The target, a RelE/ParE family toxin of a type II toxin-antitoxin system from Myxococcota: MKVVFLGRSAAQARAVEAWWRDNQGSSSLFTNELALALRLLKRAPEMGAPYAPRADRGVRRLLLRRTQYHIYYVYDRDKKVIGVLAIWSCLRGKPPKLG

The starting binder, a nanobody numbered sequentially along its chain: QVQLQESGGGLVQAGGSLRLSCAASGNLLGVIFMGWYRQAPGKEREFVASILRSGVINYADSVKGRFTISRDNAKNTVYLQMNSLKPEDTAVYYCAVVKPVGGGPVSSRKYWGQGTQVTVSS

Structure prediction before any mutation:
Amino acid sequence: MKVVFLGRSAAQARAVEAWWRDNQGSSSLFTNELALALRLLKRAPEMGAPYAPRADRGVRRLLLRRTQYHIYYVYDRDKKVIGVLAIWSCLRGKPPKLG
Amino acid sequence: QVQLQESGGGLVQAGGSLRLSCAASGNLLGVIFMGWYRQAPGKEREFVASILRSGVINYADSVKGRFTISRDNAKNTVYLQMNSLKPEDTAVYYCAVVKPVGGGPVSSRKYWGQGTQVTVSS
Repeated sequence: MKVVFLGRSAAQARAVEAWWRDNQGSSSLFTNELALALRLLKRAPEMGAPYAPRADRGVRRLLLRRTQYHIYYVYDRDKKVIGVLAIWSCLRGKPPKLG
Repeated sequence: QVQLQESGGGLVQAGGSLRLSCAASGNLLGVIFMGWYRQAPGKEREFVASILRSGVINYADSVKGRFTISRDNAKNTVYLQMNSLKPEDTAVYYCAVVKPVGGGPVSSRKYWGQGTQVTVSS
């Protein structure tokens, strides 16, 4: 099982990491929770909930309960690939652009 | 649209204790965390402790084991119990509330109180 960061998701992950470092003295709370979540997705790629606005594209999202971000992703069963589309705070009123 | 009022600062001898309070009011929807920062003369404001909306707590290394942050959600109030105080803890302590703003994955705004002085004499 392979995880790839698509679109802006890698830049978003780096921006979130930097924000936690700047605001909490360390990014480890976020980076540890993200790393655990990605390991869980490799084992159970369908554990995230279907994301209704883009269910036509098979988009799912997984909640990071401690830091309150969602991982938006797609799972390609045939290629055994998890494509991360976005990392986005669930506390924001505006959802990420996934297109 | 967020107002913060700190209290509980003062003068204390090294080894002593103080308890700070921060009452928050206004629009508290969407708060990412509440927490404490401090600023000593001639230094930049530094992180001390936070409690996230999820209840997760984080401390600066310099205060771990000596300071305890807690929250009373009914009163929208955050506390900082400071034990085993050292002269190095002398600073103005600021309460902060952090909320998301605008677009993007990390855009945020901090709201600050006016601060409360903590002075630890040797």

The site combines a helical face of the target, including W19, W20, N23, Q24 and L29, with strands and loops bearing R66, W88, L91, R92 and K94. The binder's CDR1 lies against target W19, CDR2 reaches from W20 to R66, and CDR3 runs between the helical face and R92. Every structure and binding outcome described here is a computational prediction, not a measurement. Each trial mutates the reference, the best design so far, and is compared with it.

Trial 1 changes G to N at position 30 in CDR1 and G to E at position 103 in CDR3, and is predicted to boost binding. Position 30 only grazes target L91 either way. Binder G103 has no lasting contact, whereas E103 forms a salt bridge with target K94. This charge pair is the likelier source of the gain, although neither mutation is tested alone. Both enter the reference.

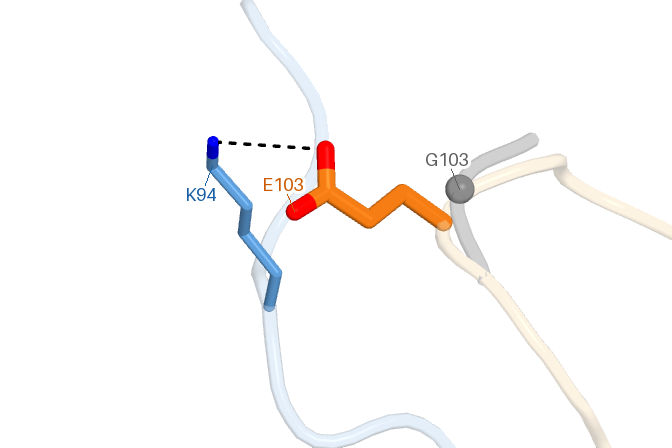
G to E at binder position 103 beside target K94, with the old side chain in gray, the new one in orange and target residues in blue. Throughout, dashed lines are the polar contacts of just the one model drawn; the description keeps to bonds found in a majority of the models.

Trial 2 changes S to D at position 54 in CDR2, and predicted affinity falls sharply. The serine rests against target R66 and hydrogen-bonds to its backbone. Aspartate trades both contacts for a salt bridge to the same arginine, which apparently cannot replace the close fit of a small hydroxyl side chain. Serine stays.

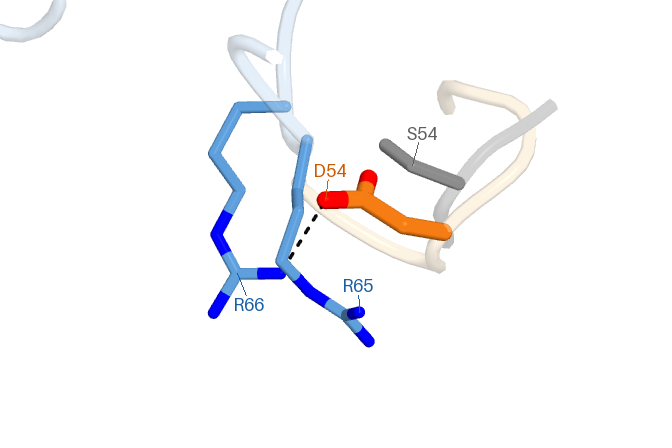
S to D at binder position 54, with target R65 and R66.

Trial 3 pairs L to M at position 52 in CDR2 with E to F at position 103, and comes out behind in the prediction. Leucine touches target W20 and L29, but methionine keeps only W20. Phenylalanine lies against target K94 without being able to pair with its charge. Either loss could account for the result, and neither mutation is kept.

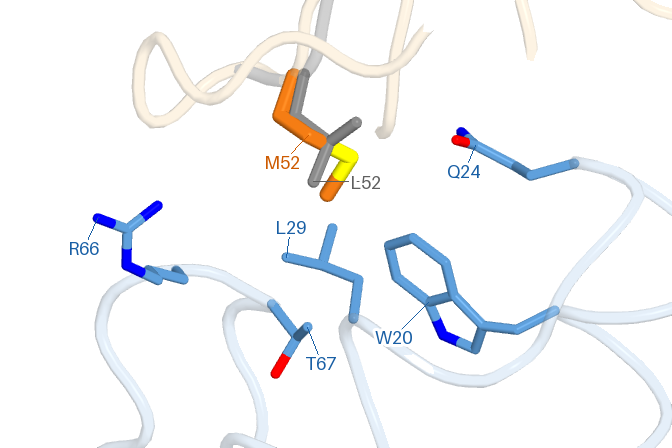
L to M at binder position 52, with target W20, Q24, L29, R66 and T67.

Trial 4, L to H at position 52 with E to Q at position 103, ranks far lower. The model cannot place this binder reliably, so there are no new contacts to interpret. Chemically, the pair puts a polar ring in a hydrophobic spot and removes the charge facing target K94. The reference stands.

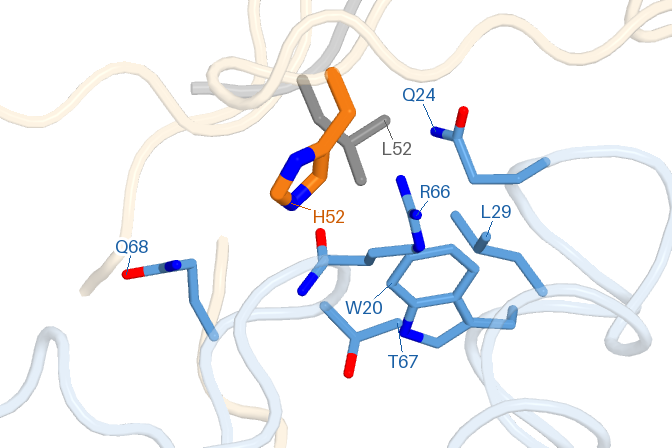
L to H at binder position 52, with target W20, L29 and neighboring residues.

In trial 5, P to M at position 100 and V to E at position 106, both in CDR3, are predicted to diminish binding. Methionine preserves proline's contacts with target L91 and R92. Glutamate gains a hydrogen bond to target Y69 but loses valine's contact with A15 and backbone bond to W19. Binder V101 and S107 also lose their backbone bonds to target R92, while E103 gains one. The loop seems to sit less well, and both mutations are dropped.

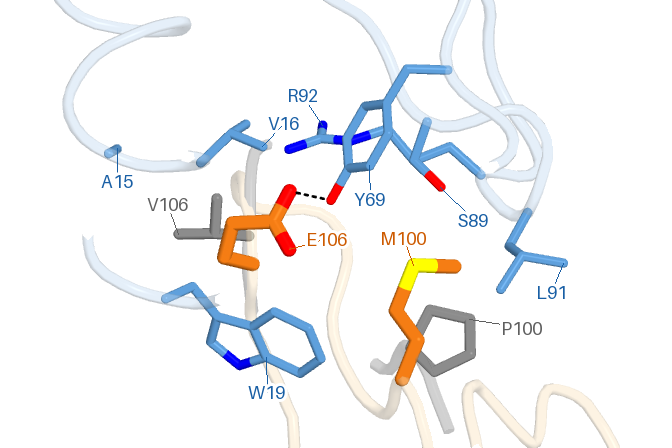
V to E at binder position 106 and P to M at position 100, with target residues including W19, Y69, L91 and R92.

Trial 6 combines F to N at position 33 in CDR1 with L to Q at position 52, and predicted affinity is much lower. No dependable binding arrangement emerges. In the reference, these side chains cover target W19, N23, Q24, W20 and L29, so replacing both with amides plausibly removes too much hydrophobic surface. Neither is kept.

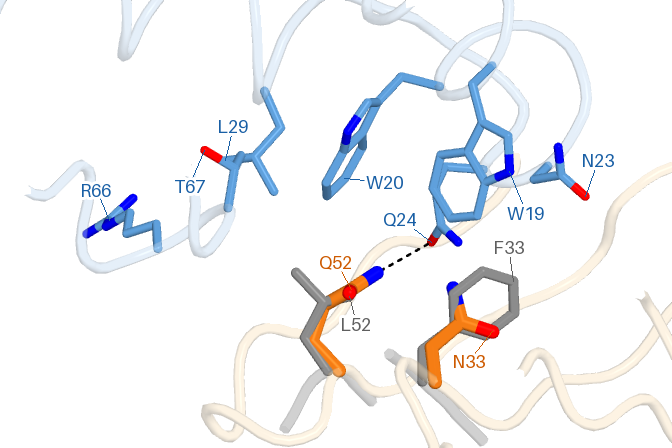
L to Q at binder position 52 and F to N at position 33, with target residues including W19, W20 and L29.

With F to Y at position 33 and E to I at position 103, trial 7 ranks lower. Tyrosine retains contact with target W19 and Q24 and hydrogen-bonds to the backbone of N23. Isoleucine gives up the salt bridge to target K94 and finds no stable partner, while binder L52 loses touch with target L29. The pair is set aside, though this trial alone cannot apportion the cost.

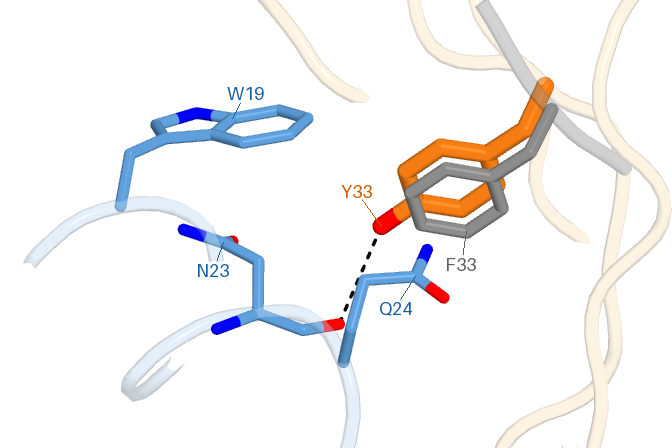
F to Y at binder position 33, with target W19, N23 and Q24.

Trial 8 makes F to L at position 33 and S to H at position 50 in CDR2, and comes out far behind in the prediction. Leucine hardly reaches target W19. Histidine keeps serine's hydrogen bond to target Q24 and adds contact with W20, but the binder settles in a different position, with its L52 leaving target W20 and L29 for Q68 and L91. Shrinking one side chain while enlarging the other probably spoils the fit. The reference is unchanged.

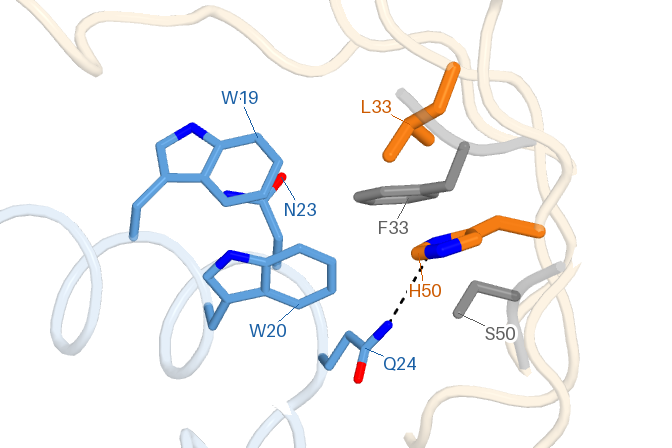
F to L at binder position 33 and S to H at position 50, with target W19, W20, N23 and Q24.

Trial 9 changes only L to P at position 52, and predicted affinity drops steeply. Proline makes no consistent contact where leucine spans target W20 and L29. Nearby, binder S54 loses its hold on target R66, although binder V56 gains a backbone bond there. Proline's short, rigid ring likely both vacates the hydrophobic patch and distorts CDR2. Leucine stays.

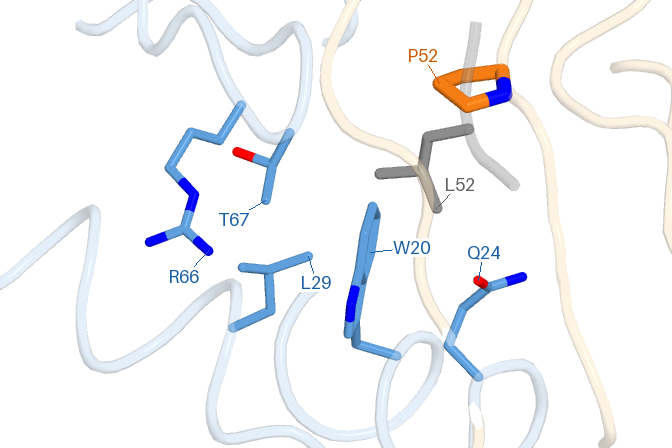
L to P at binder position 52, with target W20, Q24, L29, R66 and T67.

In trial 10, F to T at position 33 and S to D at position 54 are predicted to diminish binding greatly. The complex is too uncertain for its contacts to be read. Aspartate is already costly alone in trial 2, so the effect of losing the aromatic ring beside target W19 cannot be separated out. Both are discarded.

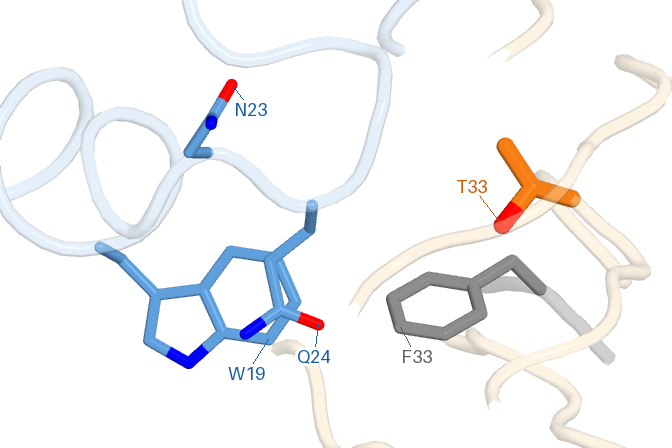
F to T at binder position 33, with target W19, N23 and Q24.

Trial 11 introduces I to M at position 32 in CDR1 and E to I at position 103, and predicted affinity is lower. Methionine touches target W19 and L91, just as the original isoleucine does. Binder I103 now leans on target K94, but without a salt bridge, and binder L52 again loses target L29. The missing charge is a plausible cause, and neither mutation is retained.

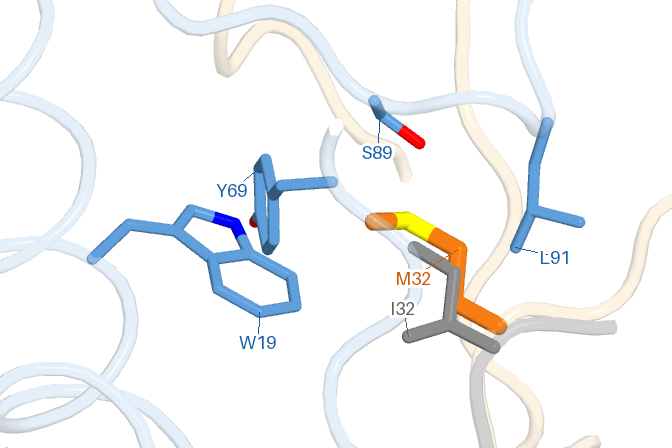
I to M at binder position 32, with target W19, Y69, S89 and L91.

Trial 12, I to V at position 32 alone, ranks lower. Valine, one carbon smaller, still meets target L91 but no longer reaches W19. The position appears to need enough length to bridge the two, so isoleucine remains.

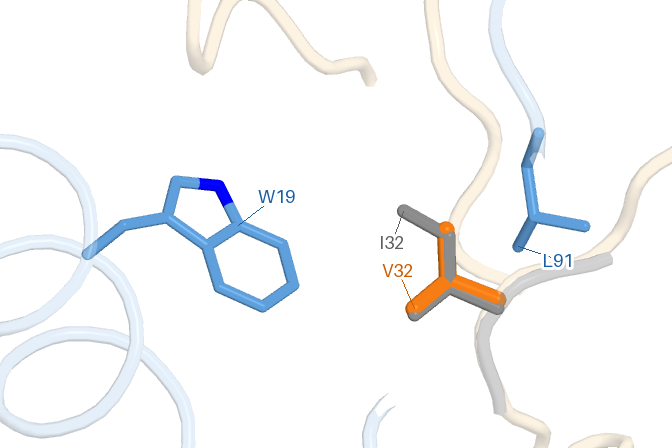
I to V at binder position 32, with target W19 and L91.

Trial 13 changes S to F at position 108 in CDR3, and predicted affinity falls. Serine both touches target W19 and hydrogen-bonds to it, while phenylalanine only touches it. Some contacts appear elsewhere, but binder I32, F33 and L52 lose target W19, N23 and L29, respectively. The bulky ring may unsettle the surrounding fit, and it is not kept.

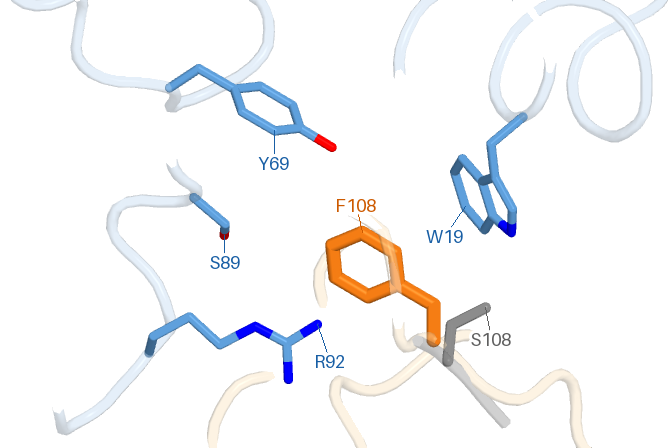
S to F at binder position 108, with target W19, Y69, S89 and R92.

Trial 14 makes F to Y at position 33 by itself, and comes out ahead in the prediction. Tyrosine keeps target W19 and Q24 and exchanges contact with N23 for W20. Engaging both tryptophans may outweigh the loss of binder V101's backbone bond to target R92. Y33 joins the reference. In hindsight, the deficit in trial 7 points to the isoleucine at position 103.

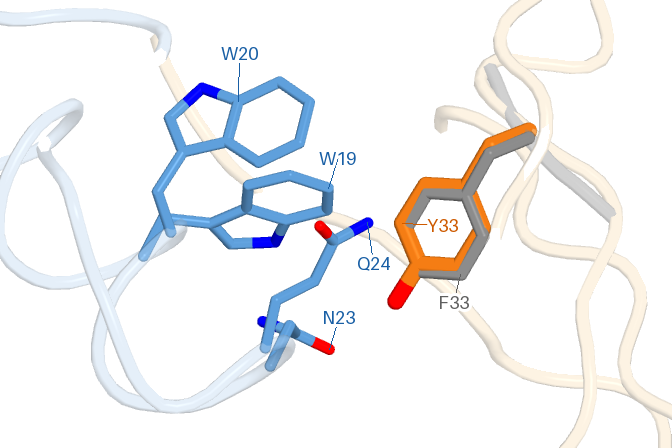
F to Y at binder position 33, with target W19, W20, N23 and Q24.

Trial 15 couples S to T at position 50 with S to D at position 107 in CDR3, and is predicted to diminish binding. Threonine keeps the hydrogen bond to target Q24 and presses against that residue. Aspartate keeps the backbone bond to target R92 without forming a salt bridge. Binder V101 regains its bond to target R92, but Y33 loses target W20, perhaps through crowding by the added methyl group. Both serines stay.

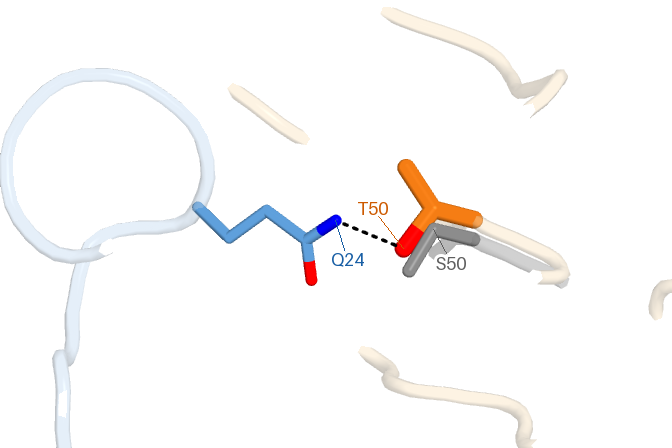
S to T at binder position 50, with target Q24.

For trial 16, Y to F at position 33 and P to A at position 105 in CDR3, predicted affinity is lower. Reverting to phenylalanine forfeits target W20, consistent with trial 14. Alanine retains proline's contact with target W88 and backbone bond to R92, but falls short of Q12. Its own share of the decline is unclear, and the reference holds.

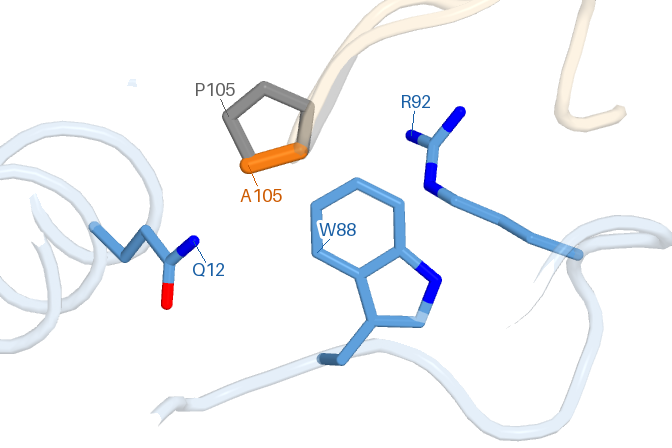
P to A at binder position 105, with target Q12, W88 and R92.

Trial 17 changes V to T at position 56 in CDR2 and P to L at position 105, and predicted affinity rises. Threonine, similar in shape to valine, touches the same target residues, L29 and R66. Leucine keeps all of proline's contacts and extends to target V16. Binder L52 also gains target T67, V101 recovers its backbone bond to target R92, and E103 lies closer against target K94. Fuller hydrophobic contact at position 105 is a reasonable explanation, though neither mutation is isolated. Both are kept.

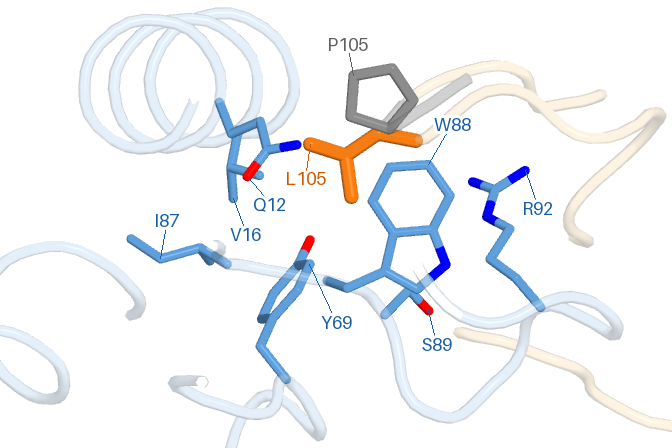
P to L at binder position 105, with target residues including Q12, V16, W88 and R92.

The design from trial 17 is the best overall, carrying N30, Y33, T56, E103 and L105. Its interface is modelled with confidence, and its predicted affinity is far higher than that of the starting binder.

The final sequence: QVQLQESGGGLVQAGGSLRLSCAASGNLLNVIYMGWYRQAPGKEREFVASILRSGTINYADSVKGRFTISRDNAKNTVYLQMNSLKPEDTAVYYCAVVKPVGEGLVSSRKYWGQGTQVTVSS

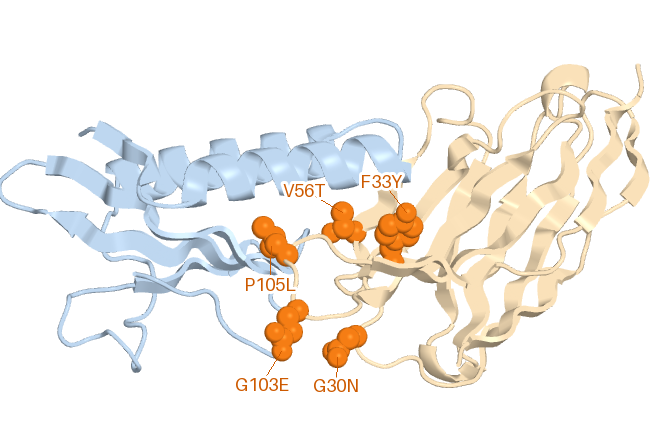
The final complex, with the target in pale blue, the binder in pale orange and side chains that differ from the start as orange spheres.

For this target, the predictions favor close hydrophobic coverage of W19, W20 and their surroundings. On the binder, that means isoleucine at position 32 to bridge target W19 and L91, tyrosine at 33 to reach both tryptophans, and leucine at 52 to span target W20 and L29. Small hydroxyl side chains suit positions 54 and 108, where they hydrogen-bond to the backbone of target R66 and to W19. With less certainty, since they are tested only in pairs, the predictions also favor serine at 50 by target Q24, glutamate at 103 opposite target K94, and leucine at 105 and valine at 106 against target V16, in a CDR3 whose backbone bonds to target R92.

The predictions disfavor valine at 32, proline at 52, aspartate at 54 and phenylalanine at 108. Designs that lose the aromatic ring at 33, put a polar residue at 52 or remove the charge at 103 also rank lower, always alongside a second mutation. A new salt bridge appears most useful where it adds to the existing fit, and is best avoided where it displaces a backbone hydrogen bond and a close contact.